# Changing a minibinder against a winged helix-turn-helix regulator

The target is a winged helix-turn-helix transcriptional regulator from Sphingomonadaceae.

Target sequence: MTAALPSQAVFDAIADPVRRDILAALTERPAGVEEIAARFPISRPAVSRHLKLLLRAGLVARRESGRNNIYRIETAPLEAVRTWMNDIWQGRLALLKRIAEGDS

Starting binder sequence: SEEKEEEIEKKLRKIFKILKEFGGKYFKKKIEKMEKLLLLMNKKGISLKEGFLFLEEFMKDAKIIAEALGIKPEEKINEIKEIMEEILKIQQ

Here is the predicted structure of the unmutated complex.
């Protein structure tokens, strides 16, 4: 089989720097919408929309705690992105190797 | 000259030390291979300009994963770019 490609949903989710900032915040500790919204200059509805996209991409997991949802980061989908990027760079470094070893 | 080659080698090793700080966990083997290739180009007297284009593209890709994991690589990327500029001036 060829190298696995990450799902389009994972790519779309991490292409947005706001969503990368939200993921970064969740590496520190799980958090709810209110806590995340307090950290960033974005509204609660915007945070909820970003978290929904991250949830669908599998990059966060949601747990109910009373009336609130608590989100935590899930890094497993990033492994597929890592694998894909490493495969691309294997080919690019083969080209660089030809440059380094070829005629100058 | 041998003096220029040694100066550039030191700067290249500094670049790759910094690069490993934000990309080493996910891309260790690729970073090490790129370092060996750029050191080889320097030893052979080949211009590093094209190699640095590869390094810049690599940093763009590595930055995406680093930021998603809470690593803020921009200062390190800027430091690397400054060293790349110093190297190209030495080669001119």
């Amino acid at each position: 089989m060829t190298a696995a490609l990450p799902s389009q949903a994972v790519f779309d989710a991490i292409a947005d720097p706001v969503r990368r900032d939200i993921l970064a915040a969740l590496t520190e500790r799980p958090a709810g919408v209110e806590e995340i919204a307090a950290r960033f200059p974005i509204s609660r509805p915007a945070v909820s929309r970003h978290l929904k996209l991250l949830l669908r991409a599998g990059l966060v997991a949601r747990r109910e705690s009373g009336r609130n949802n608590i989100y935590r980061i899930e890094t497993a989908p990033l492994e597929a992105v890592r694998t894909w990027m490493n495969d691309i760079w294997q080919g690019r470094l083969a080209l660089l190797k030809r440059i380094a070893e070829g005629d100058s | 000259s041998e003096e220029k080659e040694e100066e550039i080698e030191k700067k290249l090793r500094k670049i790759f030390k910094i690069l490993k700080e934000f990309g080493g966990k996910y891309f260790k083997k690729k970073i090490e291979k790129m370092e060996k290739l750029l050191l080889l180009m320097n030893k052979k007297g080949i211009s590093l300009k094209e190699g640095f284009l590869f390094l810049e593209e690599f940093m763009k890709d590595a930055k995406i994963i680093a930021e998603a994991l809470g690593i803020k690589p921009e200062e390190k990327i800027n430091e690397i770019k400054e060293i790349m500029e110093e190297i190209l001036k030495i080669q001119q």

All structures and outcomes here are computed predictions, untested by experiment.

## Step 1: K30→F/I65→N

Problem: In the binder's first helix, K30 touches target N86, W89, Q90 and L93. In its second, I65 touches target V81, R82 and M85. Would K30→F/I65→N hurt binding?

Solution: Yes, it is predicted to hurt badly, and both changes are dropped. F30 keeps only target W89 and L93, and N65 only R82. Reduced packing is a likely cause, though either change could be responsible.

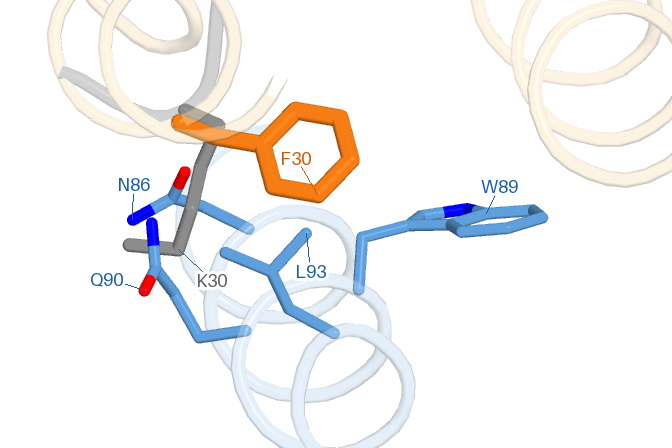
K30→F, with the old side chain gray, the new one orange, and target N86, W89, Q90 and L93 blue. These views use one predicted model apiece and draw its polar contacts as dashes; the text counts only contacts that most of the models share.

## Step 2: F27→N/E50→L

Problem: Binder F27, in the first helix, rests against target M85 and N86, while E50, in the second, meets target I99. True or false: F27→N/E50→L makes a weaker binder.

Solution: True, predicted binding is far weaker, so the starting design stays. The binder cannot be placed reliably on the target, leaving no contacts to explain the loss.

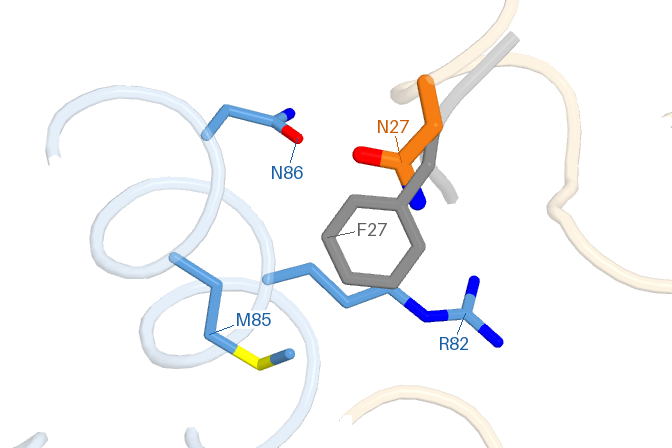
F27→N beside target R82, M85 and N86.

## Step 3: F58→M/E67→Q

Problem: On the binder's second helix, F58 touches target W89 and E67 forms a salt bridge with target R20. Is it correct that F58→M/E67→Q outperforms the best design so far?

Solution: Incorrect; it is predicted to underperform greatly and is discarded. M58 still meets target W89, and Q67 hydrogen-bonds to target R20. Losing the charge pair, the aromatic ring or both may be costly.

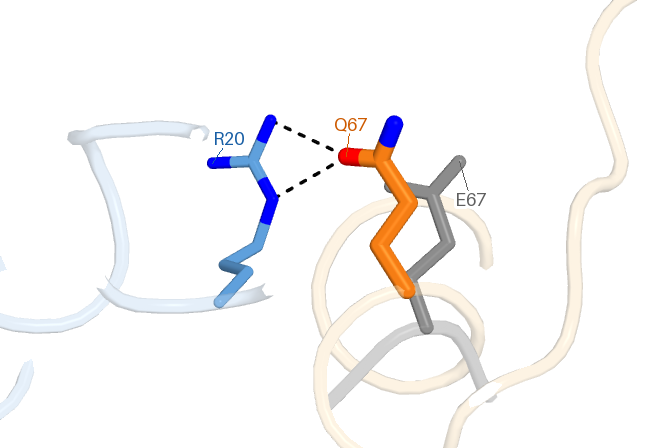
E67→Q beside target R20.

## Step 4: L69→H

Problem: Binder L69, late in the second helix, leans on target L78. Does L69→H bring about stronger binding?

Solution: Yes, stronger binding is predicted, and H69 is carried forward. It still touches target L78, and binder K72 gains a salt bridge with target D21, so the benefit may be indirect.

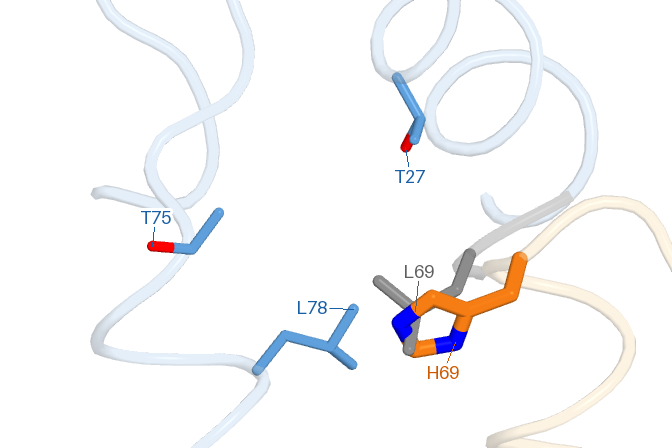
L69→H with target T27, T75 and L78.

## Step 5: D61→W

Problem: Binder D61, midway along the second helix, touches target M85 and hydrogen-bonds to W89. Does D61→W sacrifice binding strength?

Solution: Yes, much predicted strength is lost, so D61 stays. The new tryptophan reaches target F11, W84 and M85 but lacks the bond to W89. Extra hydrophobic bulk apparently cannot replace a small, well-placed hydrogen-bond acceptor.

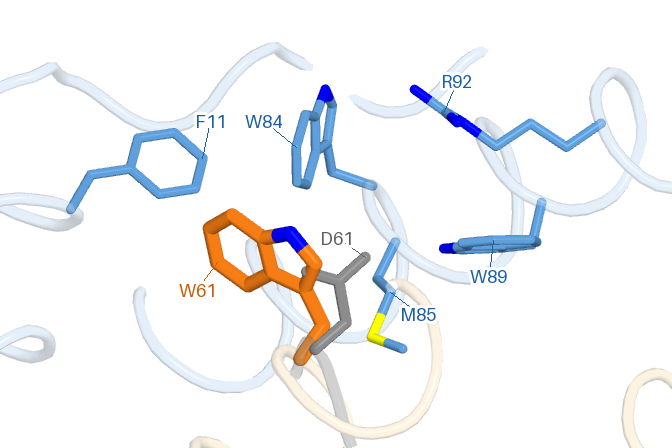
D61→W among target F11, W84, M85, W89 and R92.

## Step 6: M34→F/F58→L

Problem: Binder M34, in the first helix, contacts target W89 and L93, and binder F58 also meets W89. Which way does binding move with M34→F/F58→L?

Solution: Sharply downward in the prediction, and neither change is kept. Those contacts persist and F34 adds target L96, while binder L37 leaves target A100. The fit around W89 may suffer, but the contacts do not settle the cause.

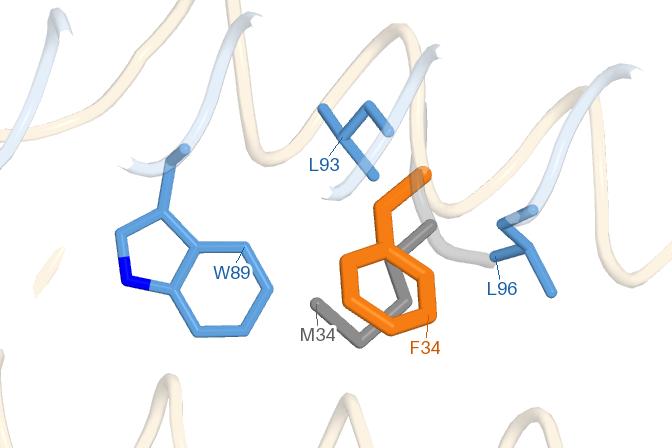
M34→F beside target W89, L93 and L96.

## Step 7: K30→N

Problem: Binder K30 lies against target N86, W89, Q90 and L93. Would K30→N hurt how the binder sticks?

Solution: No, it is actually predicted to help, and N30 joins H69 in the best design so far. It hydrogen-bonds to the target's N86 side chain and to the backbone of N86 and Q90, while still touching W89 and L93. The short amide probably helps by adding these bonds to the packing.

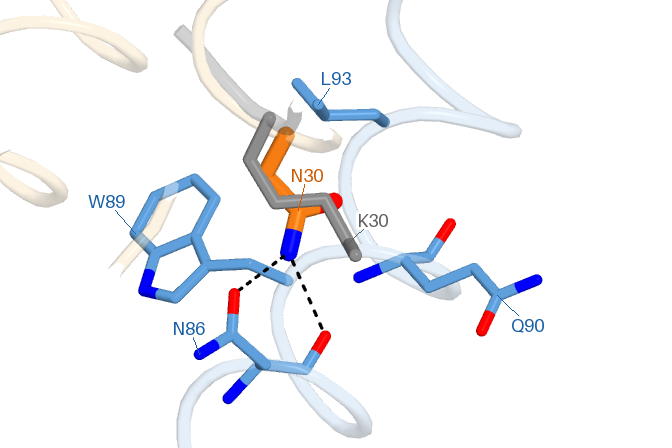
K30→N with target N86, W89, Q90 and L93.

## Step 8: A68→E

Problem: Binder A68, late in the second helix, touches target L78. True or false: A68→E weakens binding.

Solution: True, modelled binding is much weaker, and the change is dropped. E68 lies against target R20 without a salt bridge, and binder H69 loses target L78. An unpaired charge may be poorly tolerated in these partly hydrophobic surroundings.

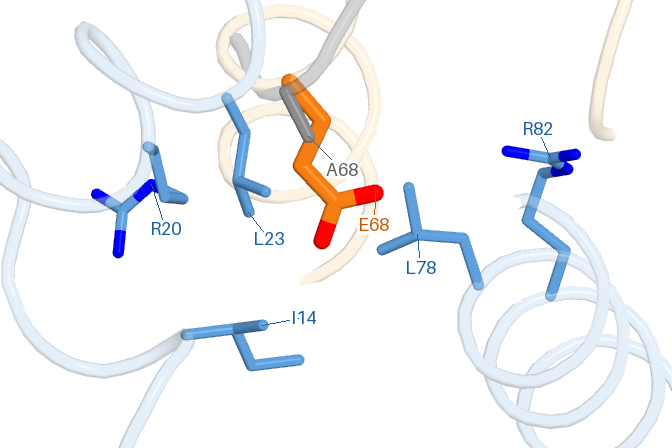
A68→E among target I14, R20, L23, L78 and R82.

## Step 9: K20→R/I65→M

Problem: Binder K20, in the first helix, has no lasting target contact, while I65 meets target V81, R82 and M85. Is it correct that K20→R/I65→M outperforms the best design so far?

Solution: Incorrect; predicted performance is on par, and the pair is not adopted. The binder's new arginine finds no steady partner either. M65 keeps target R82 and M85, suggesting that methionine is an adequate hydrophobic substitute.

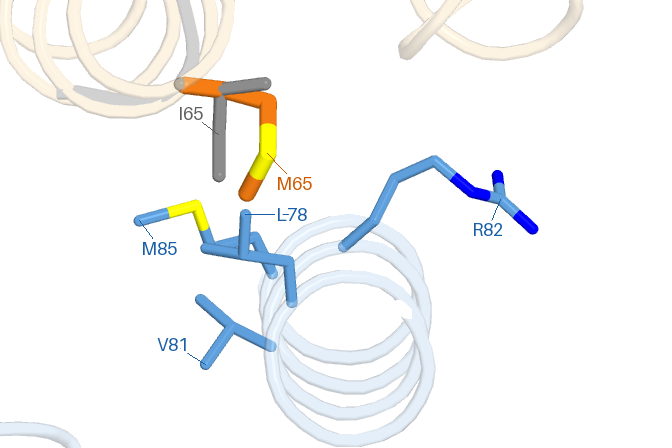
I65→M beside target L78, V81, R82 and M85.

## Step 10: I65→M/A68→V

Problem: Binder I65 sits against target V81, R82 and M85, and binder A68 against target L78. Does I65→M/A68→V bring about stronger binding?

Solution: Yes, computed binding strengthens, and both changes are kept. M65 touches target R82 and M85. V68 meets target R20 and forms a backbone-to-backbone hydrogen bond with target A24, although binder H69 loses target L78. Since M65 brings no gain in step 9, valine is the likelier contributor, but it is not tested alone.

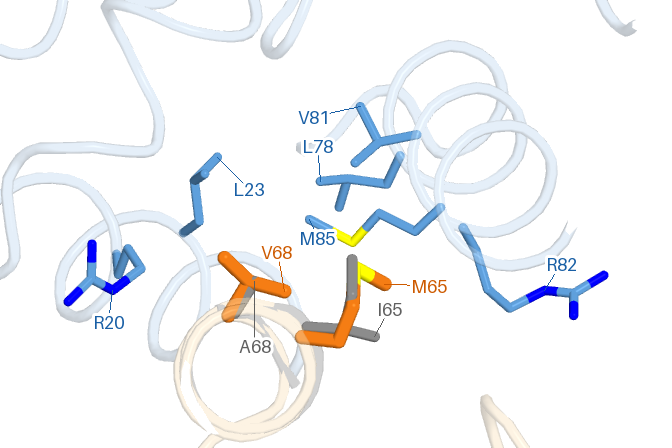
I65→M/A68→V with target R20, L23, L78, V81, R82 and M85.

## Step 11: L40→M

Problem: Binder L40, late in the first helix, touches target A100. Does L40→M sacrifice binding strength?

Solution: No, predicted strength is preserved, though without a gain L40 stays. M40 makes the same contact, so the two hydrophobic side chains seem interchangeable here.

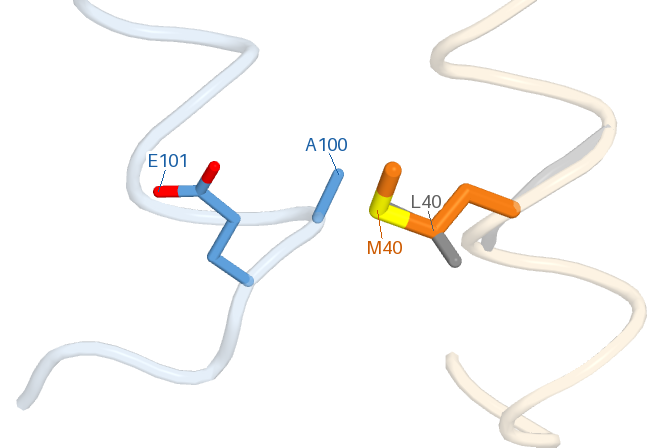
L40→M beside target A100 and E101.

## Step 12: Y26→E

Problem: Binder Y26, in the first helix, rests on target R82, and its backbone hydrogen-bonds to target R82 and N86. Which direction does binding move with Y26→E?

Solution: Downward, according to the prediction, so Y26 stays. E26 gains a salt bridge with target R82 but loses the backbone bond to it. The broad ring may hold that arginine in place better than a charge does.

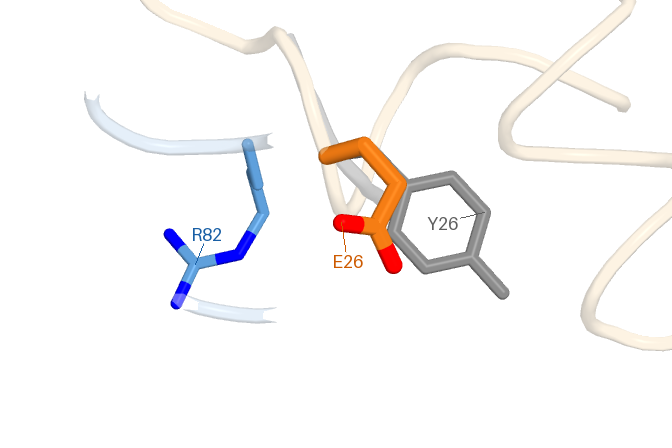
Y26→E beside target R82.

## Step 13: M65→Q

Problem: Binder M65 nestles against target R82 and M85. Would M65→Q hurt binding?

Solution: Yes, it is expected to hurt, and M65 is retained. Q65 touches only target R82, and binder Y26 loses its backbone bond to that residue. A polar amide probably suits the target's hydrophobic M85 poorly, as N65 in step 1 also suggests.

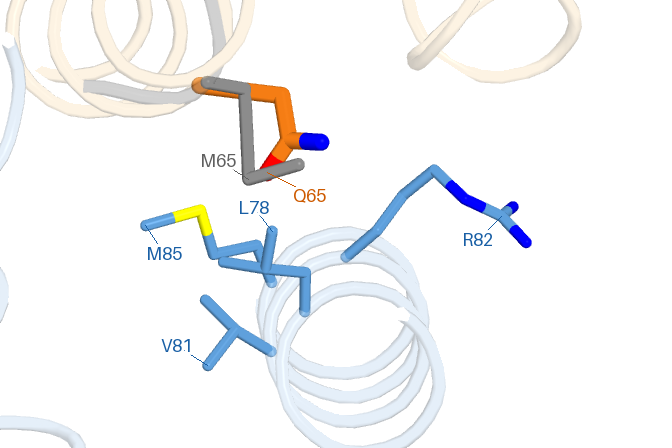
M65→Q with target L78, V81, R82 and M85.

## Step 14: F27→Q/N30→Y

Problem: Binder F27 contacts target M85 and N86, while N30 hydrogen-bonds to target N86 and Q90. True or false: F27→Q/N30→Y makes a weaker binder.

Solution: True, predicted binding falls steeply, and both changes are discarded. Q27 only grazes its partners. Y30 touches target N86, W89, Q90 and L93 without hydrogen bonds, and binder Y26 loses both backbone bonds. Lost packing and lost bonds may both contribute.

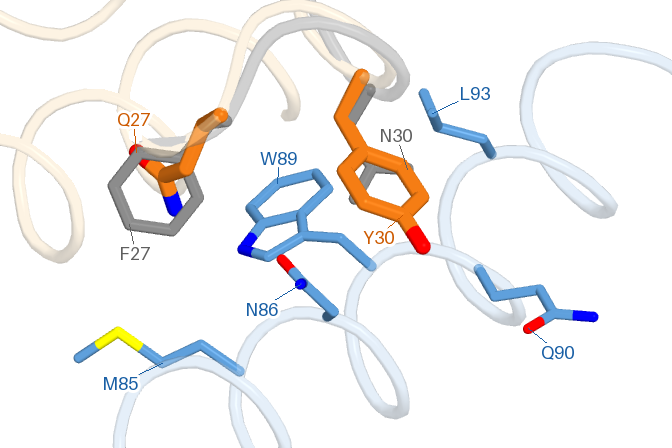
F27→Q/N30→Y with target M85, N86, W89, Q90 and L93.

## Step 15: L40→S

Problem: Binder L40 rests on target A100. Is it correct that L40→S outperforms the best design so far?

Solution: Incorrect; modelled binding is about equal, and L40 remains. S40 has no persistent contact, and binder K44 loses its bond to the backbone of target E101. These peripheral contacts seem to matter little.

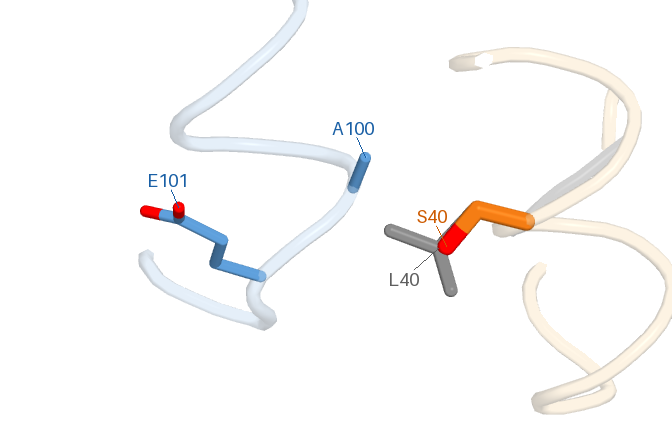
L40→S beside target A100 and E101.

## Step 16: L37→Q

Problem: Binder L37, in the first helix, contacts target L96, K97 and A100. Does L37→Q bring about stronger binding?

Solution: No, predicted binding roughly matches the best design so far, which keeps L37. Q37 retains target L96 and K97 and hydrogen-bonds to the backbone of L93, while binder N30 loses its bond to target Q90. Gains and losses may cancel.

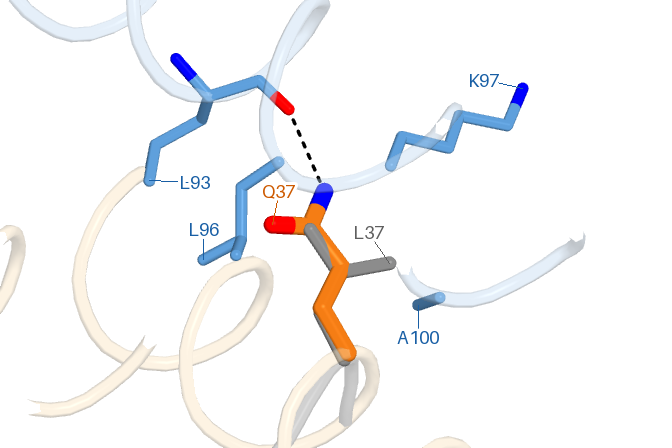
L37→Q with target L93, L96, K97 and A100.

## The resulting design: K30→N/I65→M/A68→V/L69→H

The best design overall has a confidently modelled interface and is predicted to bind far better than the starting one.

Final binder sequence: SEEKEEEIEKKLRKIFKILKEFGGKYFKKNIEKMEKLLLLMNKKGISLKEGFLFLEEFMKDAKIMAEVHGIKPEEKINEIKEIMEEILKIQQ

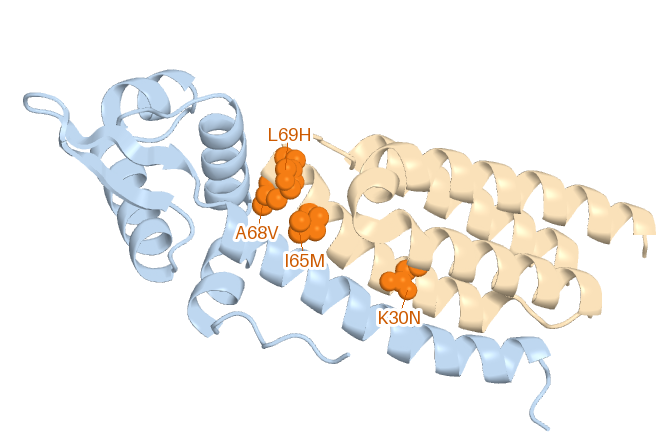
The whole final complex, with the target pale blue, the binder pale orange and the side chains that differ from the start as orange spheres.

## What this target wants from a binder

The predictions favor two binder helices covering the target's helical stretch from R82 to A100. On the first, they favor tyrosine at 26 against target R82 and a short hydrogen-bonding amide at 30 beside target N86 and Q90. On the second, they favor aspartate at 61 bonded to target W89 and a hydrophobic residue at 65 against target M85. Near that helix's end, histidine at 69 helps, as does valine at 68 together with methionine at 65.

Binder F27, M34, E50, F58 and E67, the last paired with target R20, are sensible to keep, though the evidence comes only from paired changes. Binder position 40 tolerates methionine or serine, and 37 tolerates glutamine.

The predictions argue against glutamate at binder positions 26 and 68, tryptophan at 61 and polar amides at 65. Aromatic rings at 30 also look unfavorable, although they appear only alongside other changes.